# Side-chain recognition between a minibinder and an antitoxin

Target, Antitoxin: MDSKQLLDRITINPEVMIGKPTIRGLRITVEQILKALAAGITVQELLEDYPELEPEDIQAVLLYAAELVSEEQVFEVGTGT

Starting minibinder: ASPTARMLIGKLAEVLEAKHRLTPAQQRLAADPGGREADYNRREIRENRARMRTLRRQIKHLMRLVAEEIANQ

Modelled complex:
Amino acid sequence: MDSKQLLDRITINPEVMIGKPTIRGLRITVEQILKALAAGITVQELLEDYPELEPEDIQAVLLYAAELVSEEQVFEVGTGT
Amino acid sequence: ASPTARMLIGKLAEVLEAKHRLTPAQQRLAADPGGREADYNRREIRENRARMRTLRRQIKHLMRLVAEEIANQ
């Protein structure tokens, strides 16, 4: 599955979780998954805890976070020169 | 995942959290720059931009450490 197909799994809807990035319109946020992974929860445990999730959703979360880090507006102050 | 890699992932979660506070404050200020909440929104923007700058430096450092751990295996 290519990067564009994975990123399509990340949804931003003001009416869902107050516009936080979510997974395929579900009430599961990218932030929730990242926090769980940071705490040491395994991918297998996540898939068991959230039956709605697919393995590709975890890949999409990590890809989205990586893309967010590379965005110049997220990390820029003023002109950024 | 190593403790360093988990810390890196945690910092990515913090970036999302800071962005979620930053973006609405920017929108509110743009909509009403002379309003009663303008100073609050300017403060929110300033604080979350500063936090994102700190997070970028931490993430860059953590990425280097993770790369070194892989190279030393």
């Amino acid at each position: 599955m290519d990067s564009k197909q994975l990123l399509d799994r990340i949804t931003i809807n003001p009416e869902v979780m107050i516009g936080k990035p979510t997974i395929r319109g579900l009430r599961i946020t990218v932030e929730q998954i990242l926090k769980a992974l940071a705490a040491g929860i395994t991918v297998q445990e996540l898939l068991e805890d959230y039956p709605e999730l697919e393995p590709e959703d975890i890949q999409a979360v990590l890809l989205y976070a990586a893309e967010l880090v590379s965005e110049e507006q997220v990390f820029e102050v003023g002109t950024g020169t | 995942a190593s403790p360093t890699a988990r810390m890196l992932i945690g910092k990515l979660a913090e970036v999302l959290e800071a962005k979620h506070r930053l973006t609405p404050a920017q929108q509110r200020l743009a909509a009403d720059p002379g309003g009663r909440e303008a100073d609050y929104n300017r403060r929110e923007i300033r604080e979350n931009r500063a936090r994102m700058r700190t997070l970028r430096r931490q993430i860059k450092h953590l990425m280097r450490l993770v790369a070194e751990e892989i190279a030393n295996q």

All structures and binding effects described here were predicted from modelled interfaces, and none was measured.

## 1. Candidate L12Q

Leu12, in helix 1 of the binder, was replaced by glutamine. The starting design served as the parent and had no reliable placement on the target, so the leucine's contacts were unknown. Applied to this parent, L12Q was predicted to disfavor binding and was not kept. The candidate could not be placed reliably either. Losing a hydrophobic side chain may have mattered, but no contacts were available to support that reading.

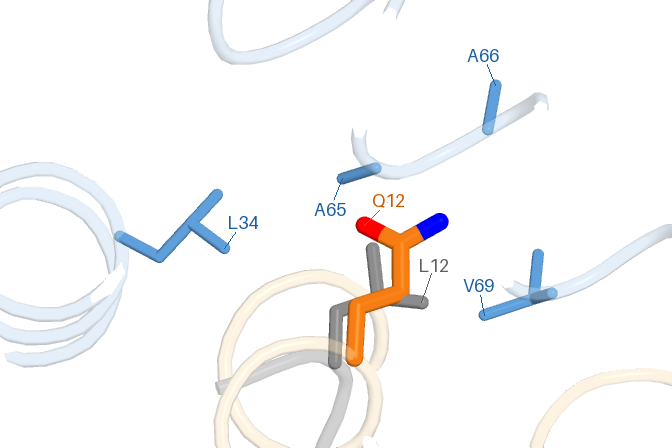
L12Q is shown with target residues Leu34, Ala65, Ala66 and Val69, with the old side chain in gray, the new one in orange and the target's residues in blue. Only one of the repeated predictions is pictured each time, with dashes for its possible hydrogen bonds; the text goes by what most predictions agree on, which may be fewer bonds.

## 2. Candidate A13F with R56Y

Aromatic residues replaced the binder's Ala13 in helix 1 and Arg56 in helix 2, neither of which had assignable contacts. The A13F/R56Y variant was predicted to bind the target worse, and the parent stood. Its binding mode remained uncertain, and the effects of the two mutations could not be separated.

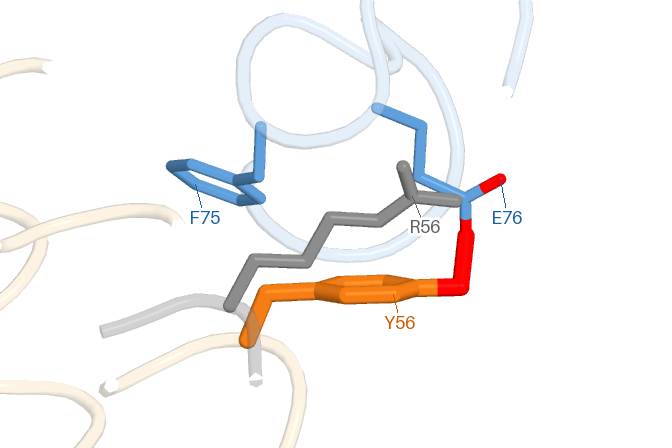
R56Y is shown with target residues Phe75 and Glu76.

## 3. Candidate E17F with R53K

The binder's acidic Glu17 in helix 1 became phenylalanine, while Arg53 in helix 2 became lysine, preserving its positive charge. Neither original residue had known partners. The predicted outcome was a loss of binding to the target, and both mutations were dropped. Without a trustworthy model of the complex, the loss had no structural explanation.

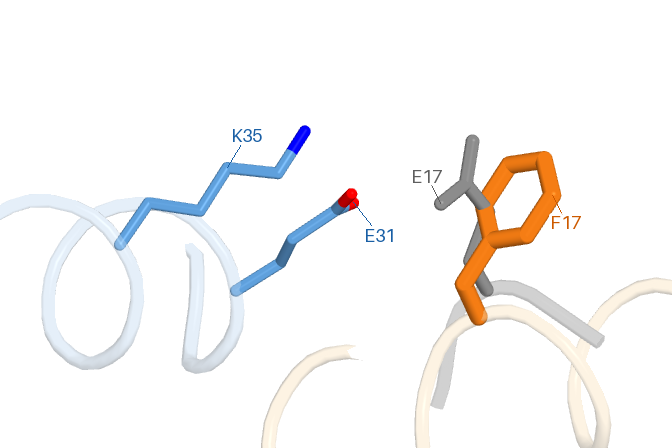
E17F is shown with target residues Glu31 and Lys35.

## 4. Candidate A13D

The binder's Ala13, its surroundings still undefined, was changed to aspartate. Applied to the parent, A13D disfavored predicted binding and was set aside. Again no dependable arrangement emerged. Both candidates that enlarged this residue had fared worse, which might reflect limited room, although only the aspartate was tested alone.

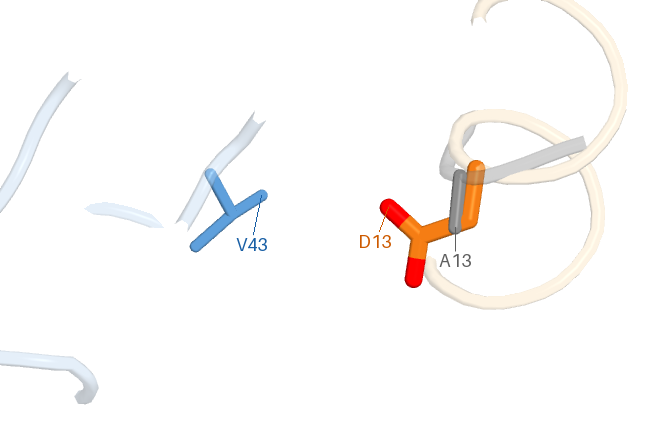
A13D is shown with target residue Val43, with the old binder laid onto the new pose.

## 5. Candidate K19H

Histidine replaced Lys19, another helix 1 residue of the binder whose contacts could not be established. The K19H variant was predicted to bind the target better and became the parent. The complex could now be modelled with confidence, and His19 rested against the target's Leu68. A compact, largely neutral ring probably suited this nonpolar neighbor better than a flexible, charged lysine.

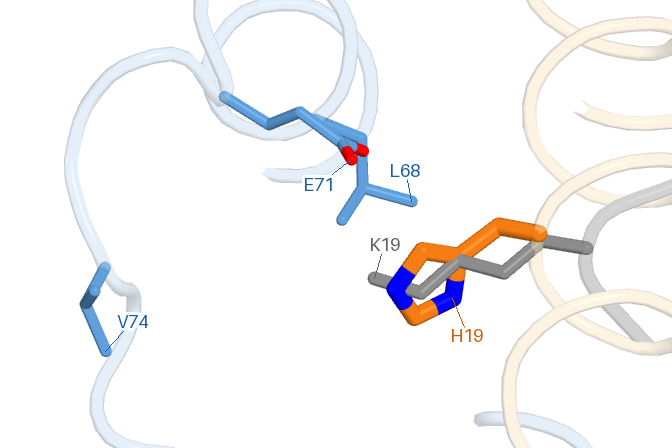
K19H is shown with target residues Leu68, Glu71 and Val74.

## 6. Candidate E17A

The binder's Glu17, which lay near the similarly charged Glu31 of the target, was shortened to alanine. The computed outcome of E17A was no real change in binding, so the parent was retained. Ala17 only grazed Glu31, and elsewhere the binder's Leu22 met the target's Phe75. Removing the carboxylate should have eased repulsion, but that repulsion apparently cost little in this parent.

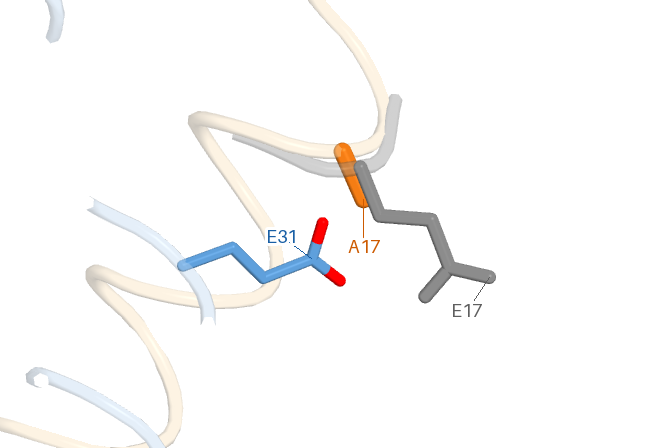
E17A is shown with target residue Glu31.

## 7. Candidate I9Q

Ile9, in binder helix 1, sat against the target's Leu34, Leu37 and Ala38 and was exchanged for glutamine. Applied to the parent, I9Q was predicted to disfavor binding strongly and was discarded. The binder no longer had a well-defined position on the target. A likely reason was that this hydrophobic patch offered the polar amide little to replace its hydrogen bonds with water.

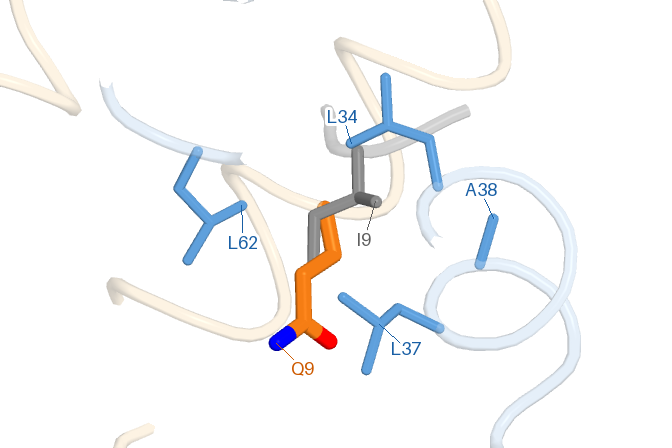
I9Q is shown with target residues Leu34, Leu37, Ala38 and Leu62.

## 8. Candidate R6H

Histidine took the place of Arg6, which lay early in binder helix 1 and touched the target's Ala38. The R6H variant was predicted to bind the target far worse, leaving the parent unchanged. No credible binding mode remained. Histidine may have lacked the reach or charge that let arginine engage the end of this target helix, where backbone carbonyls tend to be exposed.

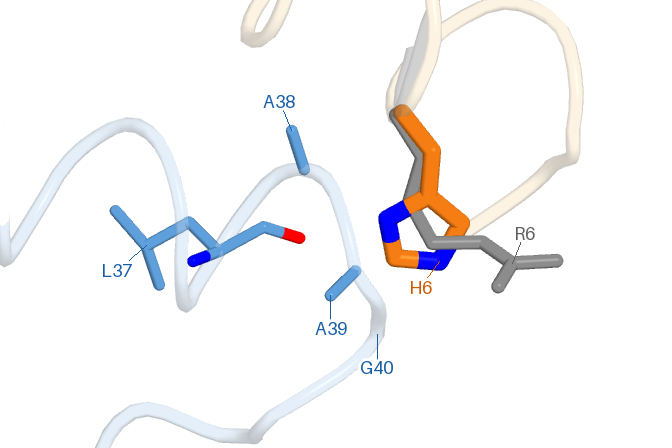
R6H is shown with target residues Leu37, Ala38, Ala39 and Gly40.

## 9. Candidate I9F

The binder's Ile9, in contact with target residues Leu34, Leu37 and Ala38, was changed to phenylalanine. The predicted outcome of I9F was a large gain in binding, and the mutation joined K19H in the parent.

Phe9 kept Leu37 and Ala38 as partners and reached the target's Leu62 in place of Leu34. The binder's Arg56 also gained a hydrogen bond to the backbone of target Leu68, while binder Ala13 lost contact with Leu34. The larger ring probably filled the space between two target helices more fully. Together with I9Q, this suggested that the site rewarded nonpolar bulk.

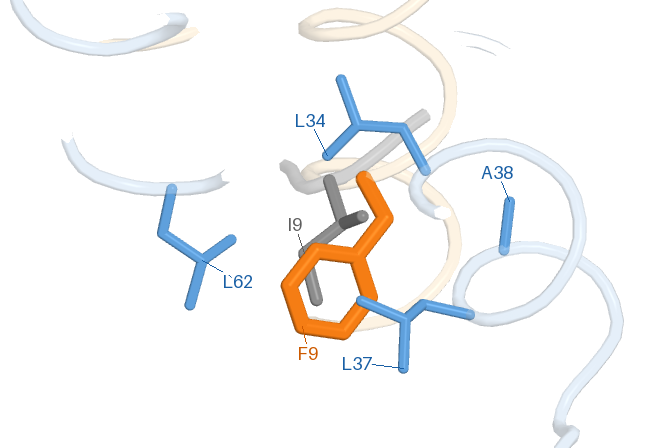
I9F is shown with target residues Leu34, Leu37, Ala38 and Leu62.

## 10. Candidate V15K

Val15, in binder helix 1, made only glancing contact with the target's Leu68 and Val69 and was replaced by lysine. Applied to the parent, V15K strongly disfavored modelled binding and was not carried forward. The arrangement of the complex became uncertain. Placing a charge beside these hydrophobic residues plausibly imposed a heavy cost in lost hydration.

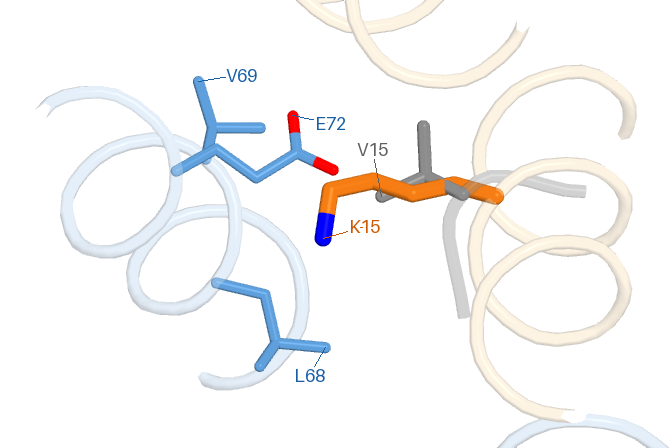
V15K is shown with target residues Leu68, Val69 and Glu72.

## 11. Candidate V15F

The same binder valine, just within reach of the target's Leu68 and Val69, was replaced by phenylalanine. The V15F variant was expected to bind the target better and became the parent. Phe15 lay firmly against both residues, although the binder's Arg56 lost its hydrogen bond to the Leu68 backbone. Fuller coverage of the nonpolar surface seemed to outweigh that loss. The contrast with lysine implied that the added length needed to be hydrophobic.

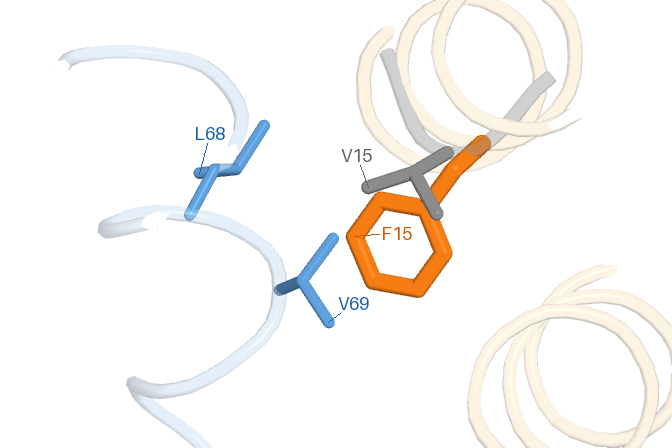
V15F is shown with target residues Leu68 and Val69.

## 12. Candidate E17A with P24M

Two residues of binder helix 1 changed together. Glu17, still near the target's Glu31, became alanine, and Pro24, which had no lasting target contact, became methionine. The predicted outcome was a gain in binding to the target, and both mutations entered the parent.

Ala17 lightly brushed Glu31, as Met24 did the target's Ile18. The binder's His20 also settled against Ile18, while its Leu16 lost contact with target Tyr64. Reduced repulsion and a closer fit to the Ile18 loop may both have contributed. E17A alone had been neutral, but in a different parent, so neither mutation could be given sole credit.

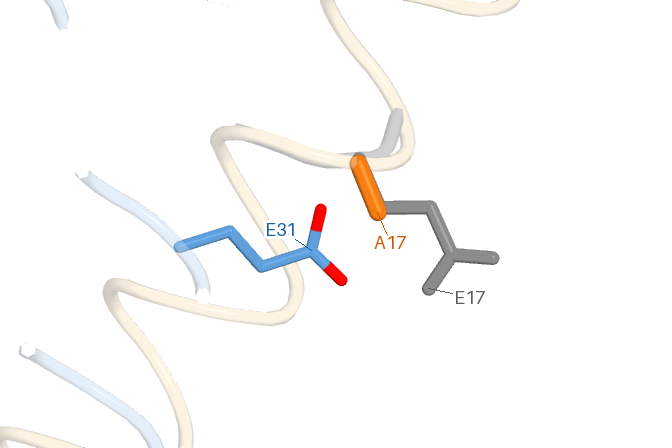
E17A is shown beside the target's Glu31.

## 13. Candidate N41L

Asn41, in binder helix 2, had no consistent partner on the target and was changed to leucine. Applied to the parent, N41L was binding-neutral in the prediction and was not adopted. Leu41 likewise stayed clear of the target, so its added hydrophobic surface presumably had nothing to act on.

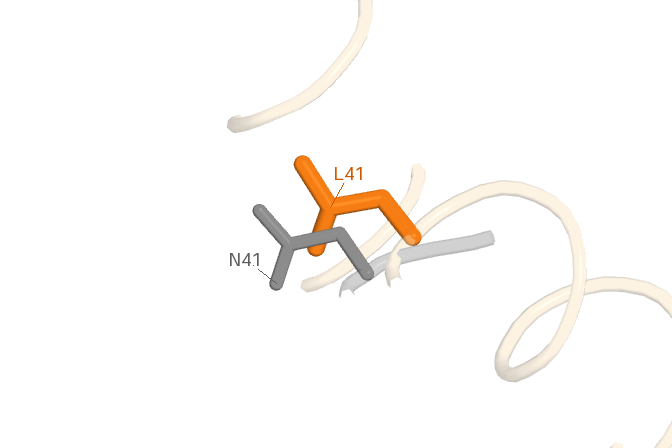
N41L is shown with no target residue close enough to be drawn.

## 14. Candidate R6L with L16F

In binder helix 1, Arg6 became leucine and Leu16 became phenylalanine. In the parent, Arg6 hydrogen-bonded to the backbone of target Ala38 and Ala39 and leaned on Ala38 and Gly40. Leu16 nestled among the target's Val30, Leu34, Ala65 and Leu68. The R6L/L16F variant was predicted to bind far worse and was discarded.

Leu6 touched only Ala38, and the hydrogen bonds were gone. Phe16 kept the leucine's partners and added the target's Pro21 and Tyr64, so a wider set of contacts did not ensure a better result. Loss of the arginine was a plausible cause, consistent with R6H, but crowding by Phe16 could not be excluded.

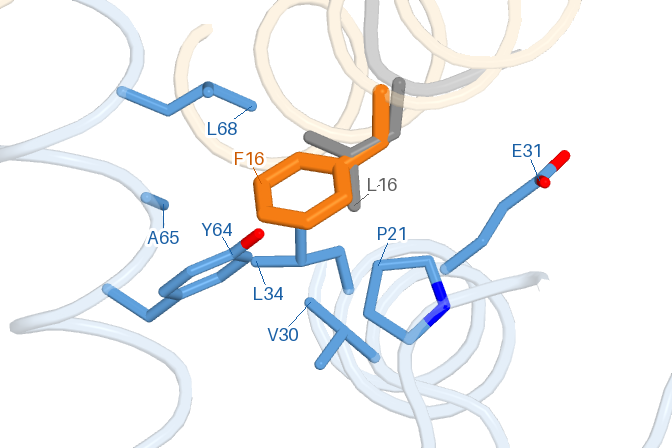
L16F is shown with target residues Pro21, Val30, Glu31, Leu34, Tyr64, Ala65 and Leu68.

## 15. Candidate A5T

Threonine replaced Ala5, a residue of binder helix 1 that made no persistent contact with the target. The computed outcome of A5T was no real change in binding, and the parent stood. Thr5 found no partner either. Although next to Arg6 in sequence, it probably faced away from the interface, since successive residues of a helix point in different directions.

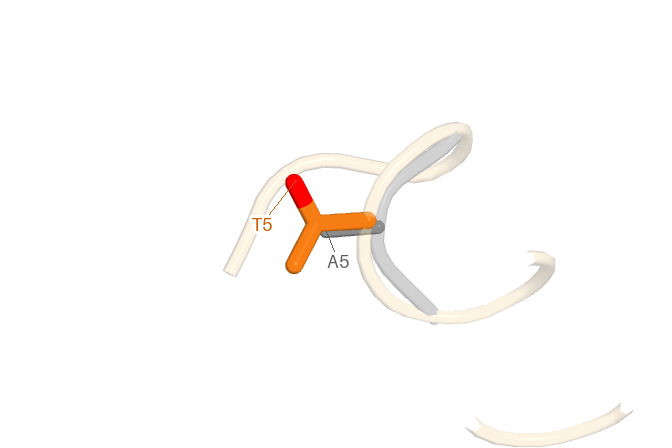
A5T is shown with no target residue near enough to appear.

## 16. Candidate L16D

The binder's Leu16, surrounded by target residues Val30, Leu34, Ala65 and Leu68, was changed to aspartate. Applied to the parent, L16D was predicted to disfavor binding strongly and was rejected. Asp16 lost those hydrophobic contacts and brought a negative charge close to the target's Glu31. The binder's His20 also parted from target Ile18. Lost nonpolar contact and charge repulsion probably acted together.

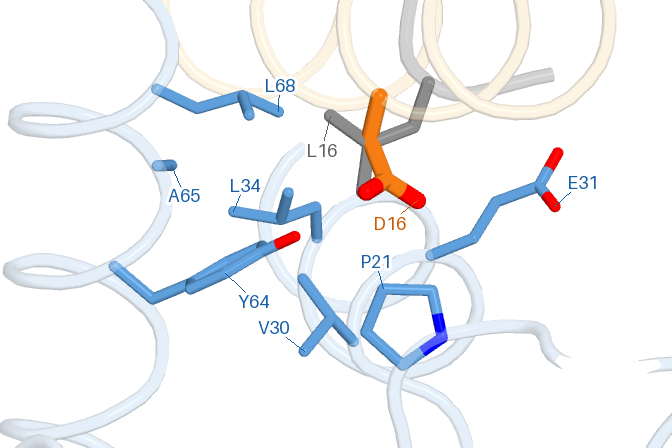
L16D is shown with target residues Pro21, Val30, Glu31, Leu34, Tyr64, Ala65 and Leu68.

## 17. Candidate T23V

Thr23, in binder helix 1, had no stable contact with the target and was replaced by the similarly shaped valine. The T23V variant was predicted to bind about as well as the parent and was not kept. Val23 also failed to engage the target, which probably explained why trading a hydroxyl for a methyl group mattered so little.

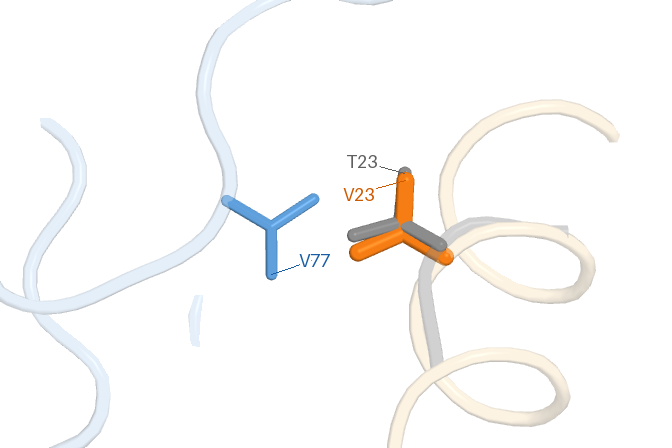
T23V is shown with target residue Val77.

## The final design and the target's preferences

The best design overall was candidate 12, which carried I9F, V15F, E17A, K19H and P24M. It was predicted to bind far better than the start, and its interface was modelled with confidence.

Final minibinder: ASPTARMLFGKLAEFLAAHHRLTMAQQRLAADPGGREADYNRREIRENRARMRTLRRQIKHLMRLVAEEIANQ

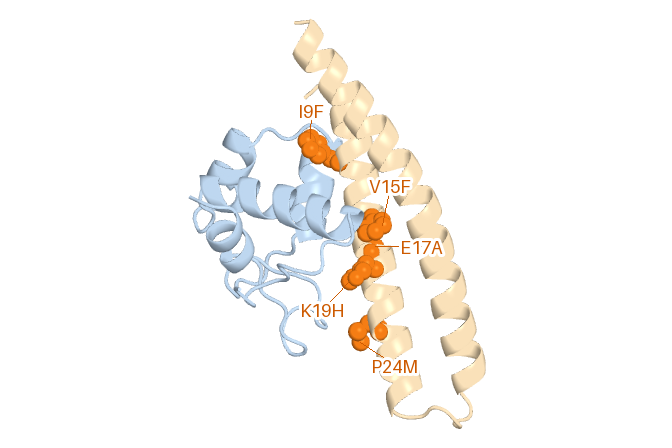
The whole final complex is shown with the target in pale blue, the binder in pale orange and the side chains that differ from the start as orange spheres.

The predictions favored a hydrophobic face on binder helix 1, laid across two target helices. Phenylalanine was the preferred residue among those tried at position 9, against target Leu37, Ala38 and Leu62, and at position 15, against Leu68 and Val69. Leucine suited position 16, among target Val30, Leu34, Ala65 and Leu68, and position 12, against Leu34 and Ala65. The binder's small Ala13 again touched Leu34 in the final model, and histidine was preferred to lysine at position 19, beside Leu68. From helix 2, Ile59, which was never varied, contacted target Val69.

Around this face, the favored design formed hydrogen bonds to the target's backbone: binder Arg6 to Ala38 and Ala39, His20 to Ile18, and Arg56 to Val69. The case for keeping Arg6 was the strongest, since His20 was never mutated and Arg56 changed only as part of a pair.

The predictions argued against glutamine at binder positions 9 and 12, against the charged residues tried at 13, 15 and 16, and against shorter replacements for Arg6. Alanine at 17, opposite target Glu31, was favored together with methionine at 24, while the mutations at 5, 23 and 41 made little difference. Overall, the models favored nonpolar bulk where it could reach the target's hydrophobic surface, with hydrogen-bonding side chains kept at the rim.